# A nanobody against the helical face of acyl carrier protein

One serine distinguishes acyl carrier protein: it anchors the phosphopantetheine arm that holds growing fatty acids. The site targeted here included that serine and a largely helical surface of hydrophobic and acidic side chains.

Target sequence: MFAIFSTFYKLTVSAGIGDFYRKEKNMSTIEERVKKIIVEQLGVKEDEVKNESSFVEDLGADSLDTVELVMALEEEFDTEIPDEEAEKITTVQSAIDYITANQ

Starting nanobody sequence: DVQLVESGGGLVQPGGSLRLSCAASGDTSRIELMGWYRQAPGKQRELVATIRSSGKLKYADSVKGRFTISRDNAKNTVYLQMNSLRPEDTAVYYCNALLRLGPSKYRKYWGQGTLVTVSS

Predicted structure:
Amino acid sequence: MFAIFSTFYKLTVSAGIGDFYRKEKNMSTIEERVKKIIVEQLGVKEDEVKNESSFVEDLGADSLDTVELVMALEEEFDTEIPDEEAEKITTVQSAIDYITANQ
Amino acid sequence: DVQLVESGGGLVQPGGSLRLSCAASGDTSRIELMGWYRQAPGKQRELVATIRSSGKLKYADSVKGRFTISRDNAKNTVYLQMNSLRPEDTAVYYCNALLRLGPSKYRKYWGQGTLVTVSS
């Protein structure tokens, strides 16, 4: 019998995971919350927000919008994003990656 | 450096009104955005309203139609007029400013916060 905790961790990074337990818990929480903030902060439609979307180039944000977006992410996830790291948060995926790595 | 000083918080009954002020001092010429955030006990801090130097406004959905943000450029002061207050508006309200340092670089400043309590 394998440890459930170890199984959860493996499932969150495994490709092709359709497992009810892992996908519903991890992906829907962080990715959905990040995308909701982006929709609200940038005033875009939910279906316009793709993981590869650039805030400036694809979603119509200006530089001030991206600063406000980073601030909203810090508040939602109760974290501080150093300026050097915030400069790298330029796409939807980069925001998801940062939050996932810094919980 | 910029300093932000909030005032105007207090105790008010449901349905009442209150006006918050945030006076900016110091190197204020590069401020491009000022705004209000709030944090209720046990909750995450959330955006309430912002005003850009251009005059562009943004409001949280929860306060639209009840709160109005405005700016007096001569005094470098931003106001939040809060009408039709509800118990869920109870929070510490923080003033925020973003100063432009370069084409895509900003520095954030926060005030000390002012407590608003909406209670019978």
């Amino acid at each position: 019998m394998f440890a459930i905790f170890s199984t959860f961790y493996k499932l969150t990074v495994s490709a092709g995971i359709g497992d009810f337990y892992r996908k519903e818990k991890n992906m829907s929480t962080i990715e959905e919350r990040v995308k909701k903030i982006i929709v609200e902060q940038l005033g875009v439609k939910e279906d316009e927000v793709k993981n590869e979307s650039s805030f400036v180039e694809d979603l119509g944000a200006d530089s001030l919008d991206t600063v406000e977006l980073v601030m909203a992410l810090e508040e939602e996830f109760d974290t501080e994003i150093p300026d050097e790291e915030a400069e790298k948060i330029t796409t939807v995926q980069s925001a998801i990656d940062y939050i996932t790595a810094n919980q | 450096d910029v300093q932000l000083v909030e005032s105007g918080g207090g105790l008010v009954q449901p349905g009442g009104s209150l006006r918050l002020s945030c006076a900016a001092s110091g190197d204020t010429s590069r401020i491009e955005l000022m705004g209000w955030y709030r944090q209720a006990p046990g909750k995450q801090r959330e955006l309430v309203a912002t005003i850009r130097s251009s005059g562009k406004l943004k409001y949280a959905d929860s306060v639209k139609g009840r709160f109005t943000i405005s700016r007096d450029n001569a005094k470098n002061t931003v106001y939040l007029q809060m009408n039709s207050l509800r118990p869920e508006d109870t929070a510490v309200y923080y003033c925020n400013a973003l100063l432009r340092l370069g084409p895509s670089k900003y520095r954030k400043y926060w005030g000390q916060g002012t407590l608003v309590t909406v209670s019978s």

All structures were predicted, and every change in binding was a computational model's judgment of them rather than a measurement. Residues are numbered sequentially along each chain, not by an antibody scheme.

In the starting model, binder Leu33, Tyr37, Leu98, Tyr106, Lys108 and Trp110 covered a hydrophobic strip formed by target Leu64, Val67 and Met71. Binder Arg45, Arg52, Lys58, Lys105 and Lys108 formed salt bridges with the surrounding acids. Each mutant was made from, and compared with, the best nanobody so far, called the incumbent.

## CDR1 and the base of CDR3

The first mutant combined Asn96 to Lys with Lys108 to Arg, both in CDR3, and was disfavored by the calculation. Asn96 had only grazed target Met71, while Lys108 had rested against that methionine and paired with target Glu74. The mutant could not be placed reliably, so the contacts offered no explanation.

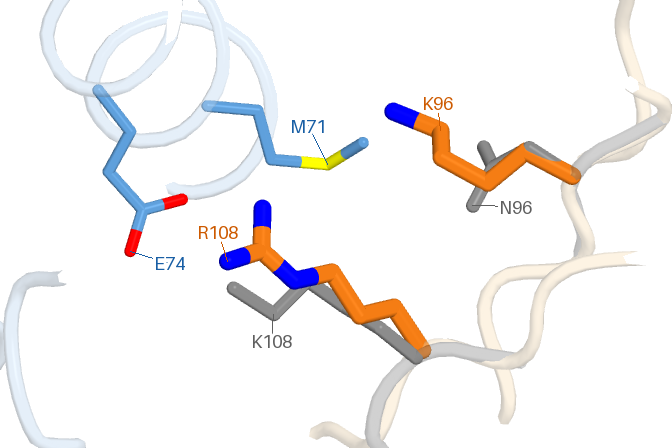
Asn96 to Lys and Lys108 to Arg are overlaid on the earlier pose, with old side chains gray, new ones orange, and target Met71 and Glu74 blue. Dashes in these pictures mark polar contacts in a single prediction; a bond that most other predictions lack is treated as absent in the text.

Leu33 to Ile in CDR1, together with Asn96 to Gly, left the calculation indifferent, and the incumbent stayed. Isoleucine lay against target Leu64 and Glu68 as leucine had, while glycine made no lasting contact. Binder Glu32 reached target Leu64, but Tyr37 left target Met71, and the bridges from Arg52 to target Glu68 and from Lys108 to target Glu74 disappeared.

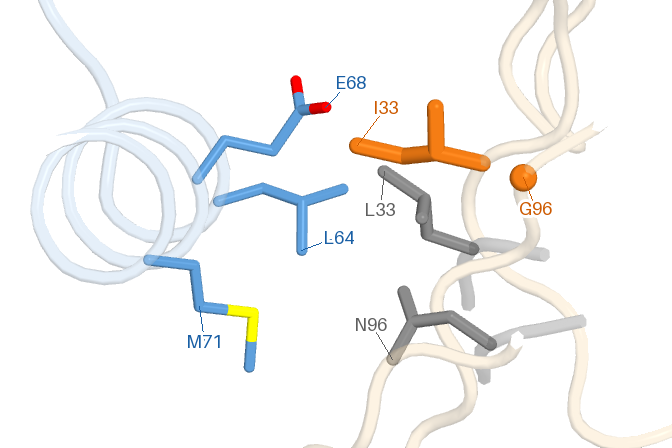
Leu33 to Ile and Asn96 to Gly appear with target Leu64, Glu68 and Met71.

Glu32 to Met in CDR1, paired with Lys108 to Trp, was disfavored. Met32 turned a glancing contact with target Leu64 into packing, and Trp108 covered target Val67, Glu68 and Met71 while giving up the Glu74 bridge. The binder shifted, and its Leu33 and Leu98 lost hydrophobic contacts, so the new packing may simply have displaced the old.

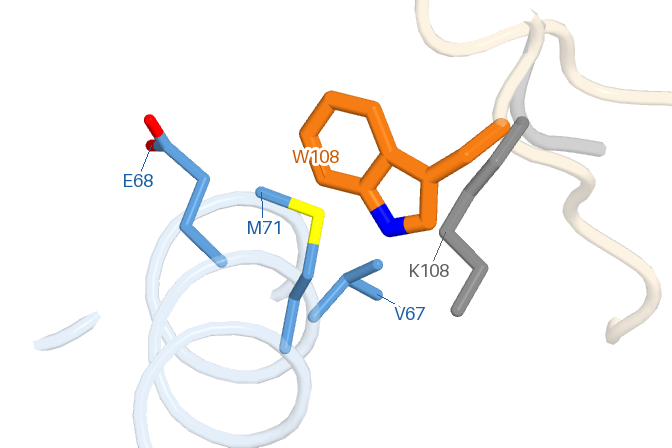
Lys108 to Trp is shown by target Val67, Glu68 and Met71, with the old binder overlaid on the new pose.

Asn96 to Gly on its own was disfavored by the calculation. The pose moved, leaving this position brushing target Leu64 instead of Met71. Binder Gln44, Arg45 and Arg52 lost polar links to target Glu76, Glu75 and Glu68, respectively. Because the same mutation had been neutral alongside Ile33, the isoleucine may have offset its cost.

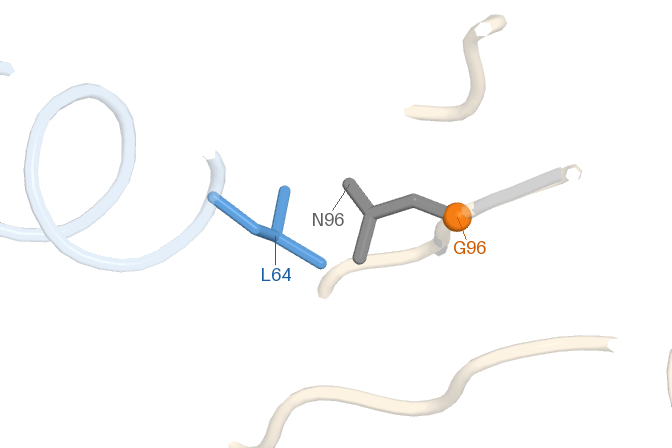
Asn96 to Gly appears near target Leu64, with the old binder overlaid on the new pose.

## CDR2, CDR3 and the acidic side chains

Thr50 to Arg, in CDR2, was favored by the calculation and became the incumbent. Threonine had scarcely reached target Glu68, whereas the long, positively charged arginine formed a salt bridge with it. As the pose adjusted, binder Lys58 gained a hydrogen bond to target Gln41 and Lys105 settled against target Glu87, while Leu33 left target Leu64 and Arg45 left target Glu75. The new charge pair probably helped outweigh those losses.

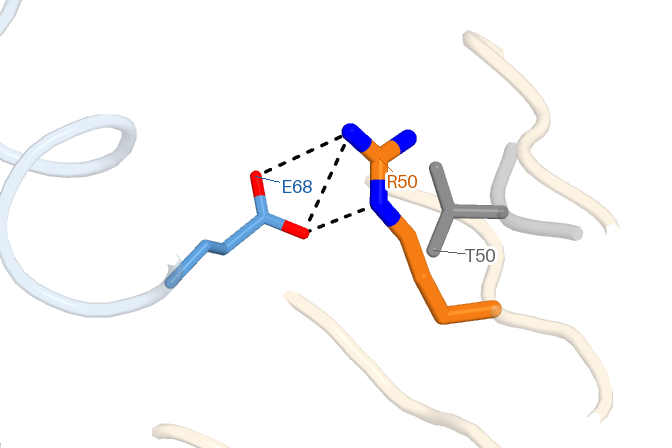
Thr50 to Arg is shown beside target Glu68.

With Arg50 in place, Lys108 to Arg was neither favored nor disfavored, and it was not kept. Arginine preserved the contacts with target Met71 and Glu74, adding a salt bridge and a hydrogen bond to target Asp83 and a hydrogen bond to the backbone of target Ile81. Such polar contacts compete with water, which may be why they brought no predicted gain.

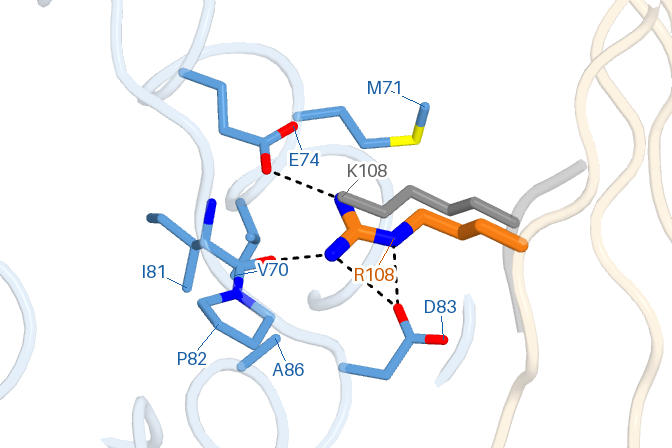
Lys108 to Arg appears among target residues including Met71, Glu74, Ile81 and Asp83.

When Arg50 to Phe was combined with Lys105 to Arg in CDR3, the calculation strongly disfavored the result. The original residues had bridged to target Glu68 and leaned on target Glu87, respectively, but the mutant had no dependable pose. Phenylalanine cannot form a salt bridge, a plausible cause, although the two mutations were not separated.

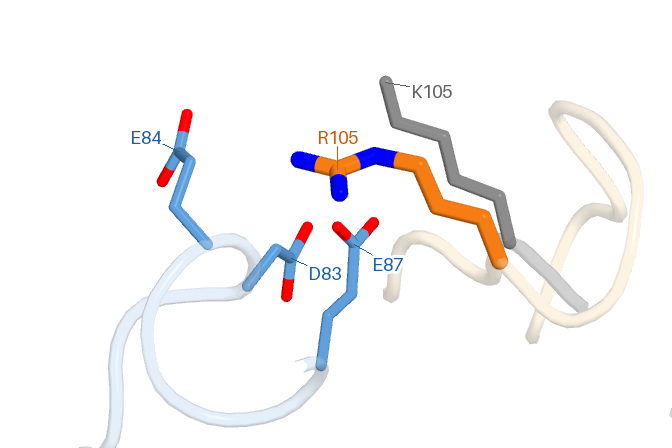
Lys105 to Arg is overlaid on the earlier pose near target Asp83, Glu84 and Glu87.

Arg52 to Ser, in CDR2, was heavily disfavored. The arginine had paired with target Asp62, Asp65 and Glu68 while lying against Leu64. With a short, neutral serine there, no convincing pose emerged, suggesting that this cluster of charges helped hold the nanobody in position.

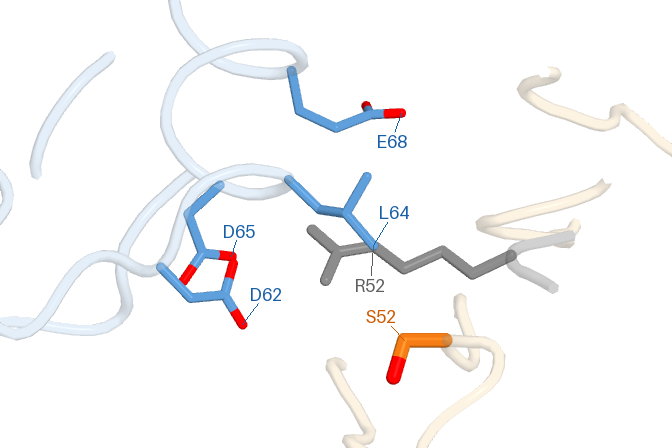
Arg52 to Ser is shown with target Asp62, Leu64, Asp65 and Glu68.

A mutant carrying Arg50 to Thr and Lys108 to Arg was disfavored by a wide margin. Thr50 had only a faint contact with target Glu68, and in the shifted pose Arg108 stayed on target Met71 but paired with Glu75 instead of Glu74. Binder Arg45 and Lys58 recovered their starting salt bridges. Since Lys108 to Arg alone had been neutral, losing Arg50 was the likelier cause.

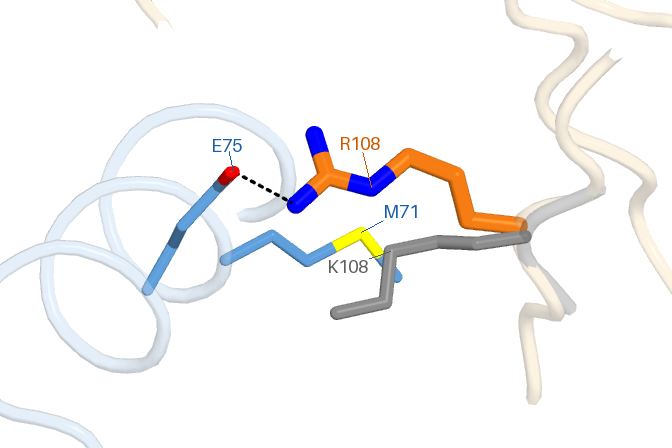
Lys108 to Arg appears by target Met71 and Glu75, with the old binder overlaid on the new pose.

## CDR3 over the hydrophobic strip

Leu98 to Arg, in CDR3, was strongly disfavored by the calculation. Arginine still lay against target Val67 and Met71, although binder Lys108 lost its contact with that methionine. The probable cost was holding a charge against a nonpolar surface, which is unfavorable even on an acidic protein.

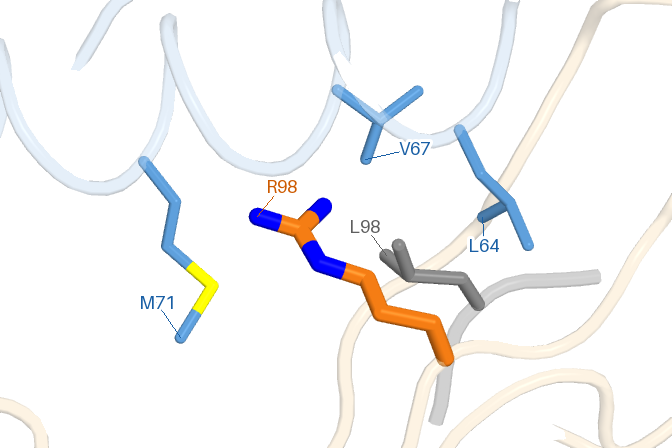
Leu98 to Arg is shown against target Leu64, Val67 and Met71.

The CDR3 pair Leu99 to Ala and Tyr106 to Phe was favored, and both joined Arg50 in the incumbent. Position 99 had no persistent target contact before or after. Phe106 kept the ring's packing against target Ser63, Leu64 and Val67 but lacked the hydrogen bond to Ser63, which gained one from binder Arg100 instead. Binder Leu98 also gained contact with target Leu64, while Lys105 left target Glu87. The loop may have seated better, but neither mutation could be credited alone.

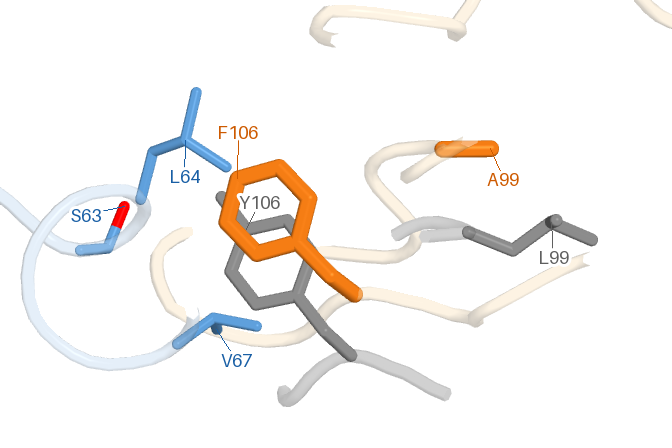
Leu99 to Ala and Tyr106 to Phe appear with target Ser63, Leu64 and Val67.

## The loops around target Leu64 and Glu68

Arg50 to Glu reversed a charge and was disfavored. The salt bridge to target Glu68 gave way to two carboxylates close together, which presumably repelled each other. The binder moved, its Tyr37 traded target Met71 for a hydrogen bond to Gln41, and its Leu47 lost a backbone hydrogen bond to target Glu75.

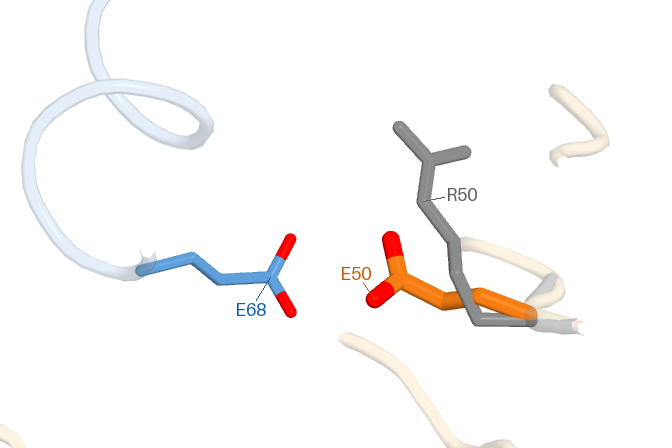
Arg50 to Glu is shown by target Glu68, with the old binder overlaid on the new pose.

Glu32 to Met, now made alone, was sharply disfavored by the calculation. The glutamate had merely skimmed target Leu64, yet its replacement left no trustworthy pose. So slight a contact did not explain so large an effect.

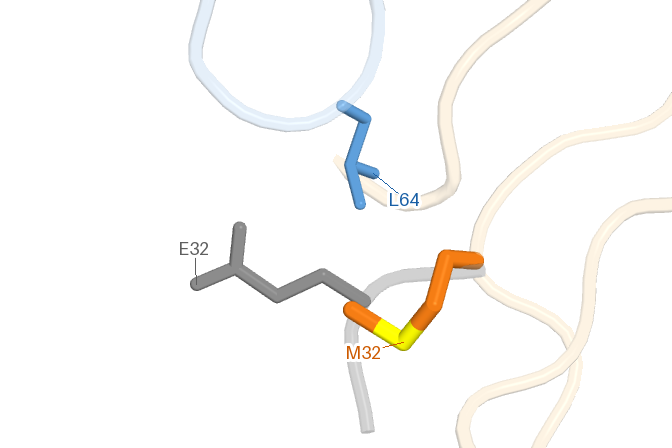
Glu32 to Met appears beside target Leu64.

For Arg52 to Tyr, the calculation was strongly unfavorable. The ring rested on target Glu68 but could not replace the salt bridges to that residue, Asp62 and Asp65. In the altered pose, binder Arg50 reached target Met71 and Glu75, while Leu33, Tyr37 and Leu47 lost contacts. Bulk without charge appeared insufficient here.

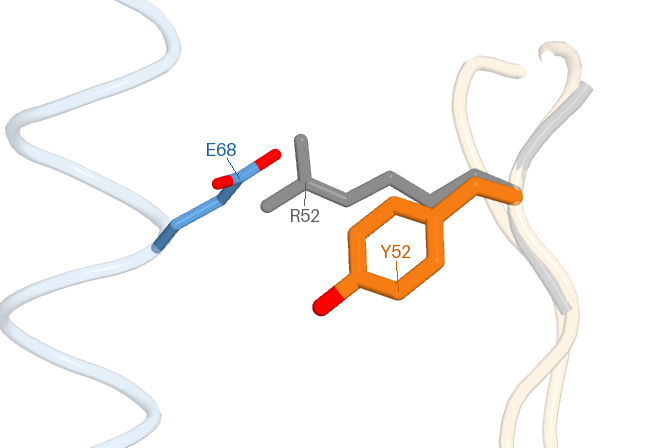
Arg52 to Tyr is shown by target Glu68, with the old binder overlaid on the new pose.

Glu32 to Thr was disfavored. Threonine met target Leu64 more fully than glutamate had, but binder Leu98 lost that leucine, and Arg52 lost its bridge to target Asp62. Taken with the methionine mutants, this suggested that Glu32 mattered indirectly, perhaps by keeping neighboring side chains arranged.

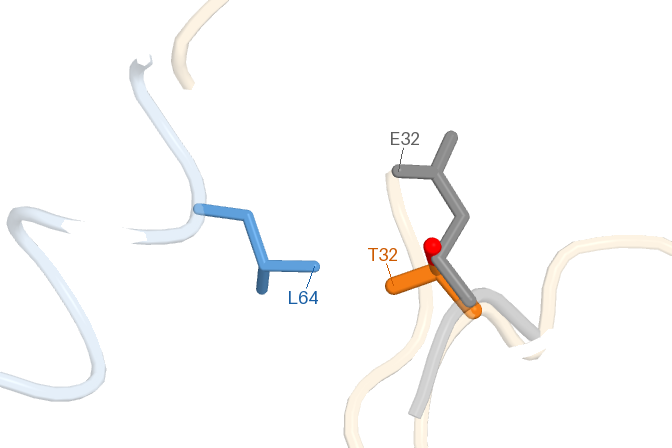
Glu32 to Thr appears next to target Leu64.

Together, Arg50 to Gly and Phe106 to Lys were heavily disfavored. Glycine gave up the bridge to target Glu68 and only brushed Met71. Lys106 left target Ser63, Leu64 and Val67 to engage Gln41, Asp65 and Glu68 in a different pose. Removing a charge pair and a hydrophobic contact at once probably undid the original arrangement.

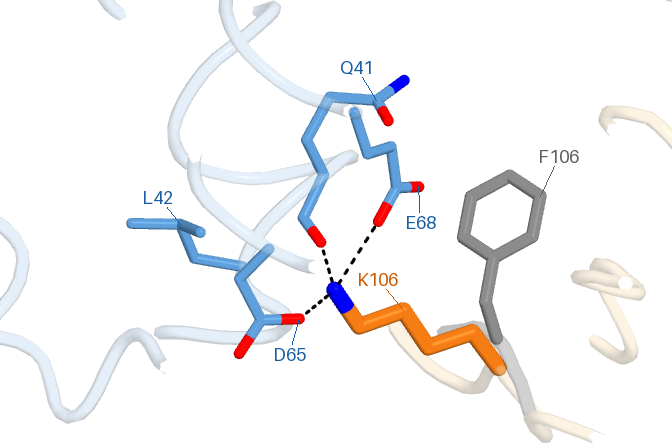
Phe106 to Lys is shown among target Gln41, Leu42, Asp65 and Glu68, with the old binder overlaid on the new pose.

Arg52 to Val was strongly disfavored by the calculation. Valine made no salt bridges and hardly reached target Leu64 and Glu68. Binder Lys56 picked up target Glu68, while Arg50 left it for Glu75. Serine, tyrosine and valine differ widely, so their shared outcome pointed to the loss of arginine's long reach and positive charge.

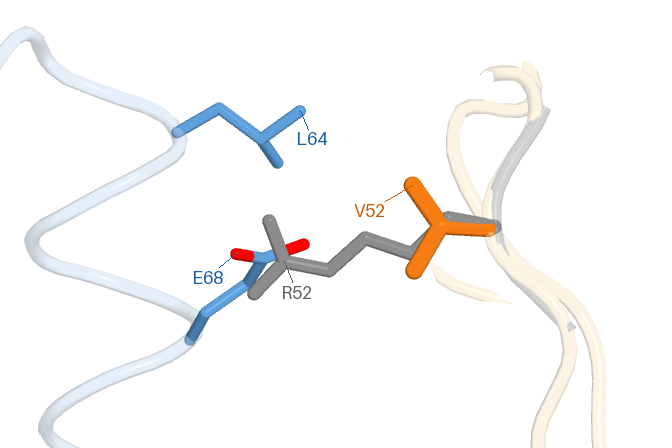
Arg52 to Val appears by target Leu64 and Glu68, with the old binder overlaid on the new pose.

## The interface as a whole

The best design carried Thr50 to Arg, Leu99 to Ala and Tyr106 to Phe. The calculation strongly favored it over the starting nanobody, although its interface was predicted with only moderate confidence.

Final nanobody sequence: DVQLVESGGGLVQPGGSLRLSCAASGDTSRIELMGWYRQAPGKQRELVARIRSSGKLKYADSVKGRFTISRDNAKNTVYLQMNSLRPEDTAVYYCNALARLGPSKFRKYWGQGTLVTVSS

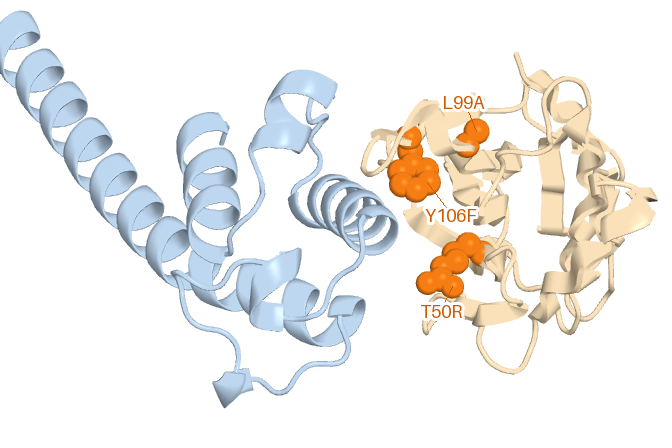
The final complex shows the target in pale blue, the binder in pale orange, and side chains that differ from the start as orange spheres.

The predictions favored long, positive side chains facing the target's acids: binder Arg52 against target Asp62, Asp65 and Glu68, and binder Arg50 against Glu68. Over target Leu64, Val67 and Met71 they favored nonpolar cover, supplied by binder Leu98 and Phe106, the latter tested only with Ala99. Binder Tyr37, Lys108 and Trp110 surrounded the methionine, and arginine served about as well as lysine at position 108 when changed alone.

The calculation disfavored removing either of those CDR2 arginines, placing a charge at binder position 98, and replacing binder Glu32 despite its slight contact. Extra contacts did not by themselves improve predicted binding. The favored pattern matched charge to the acids and nonpolar surface to the strip, while keeping the Arg52 salt bridges intact.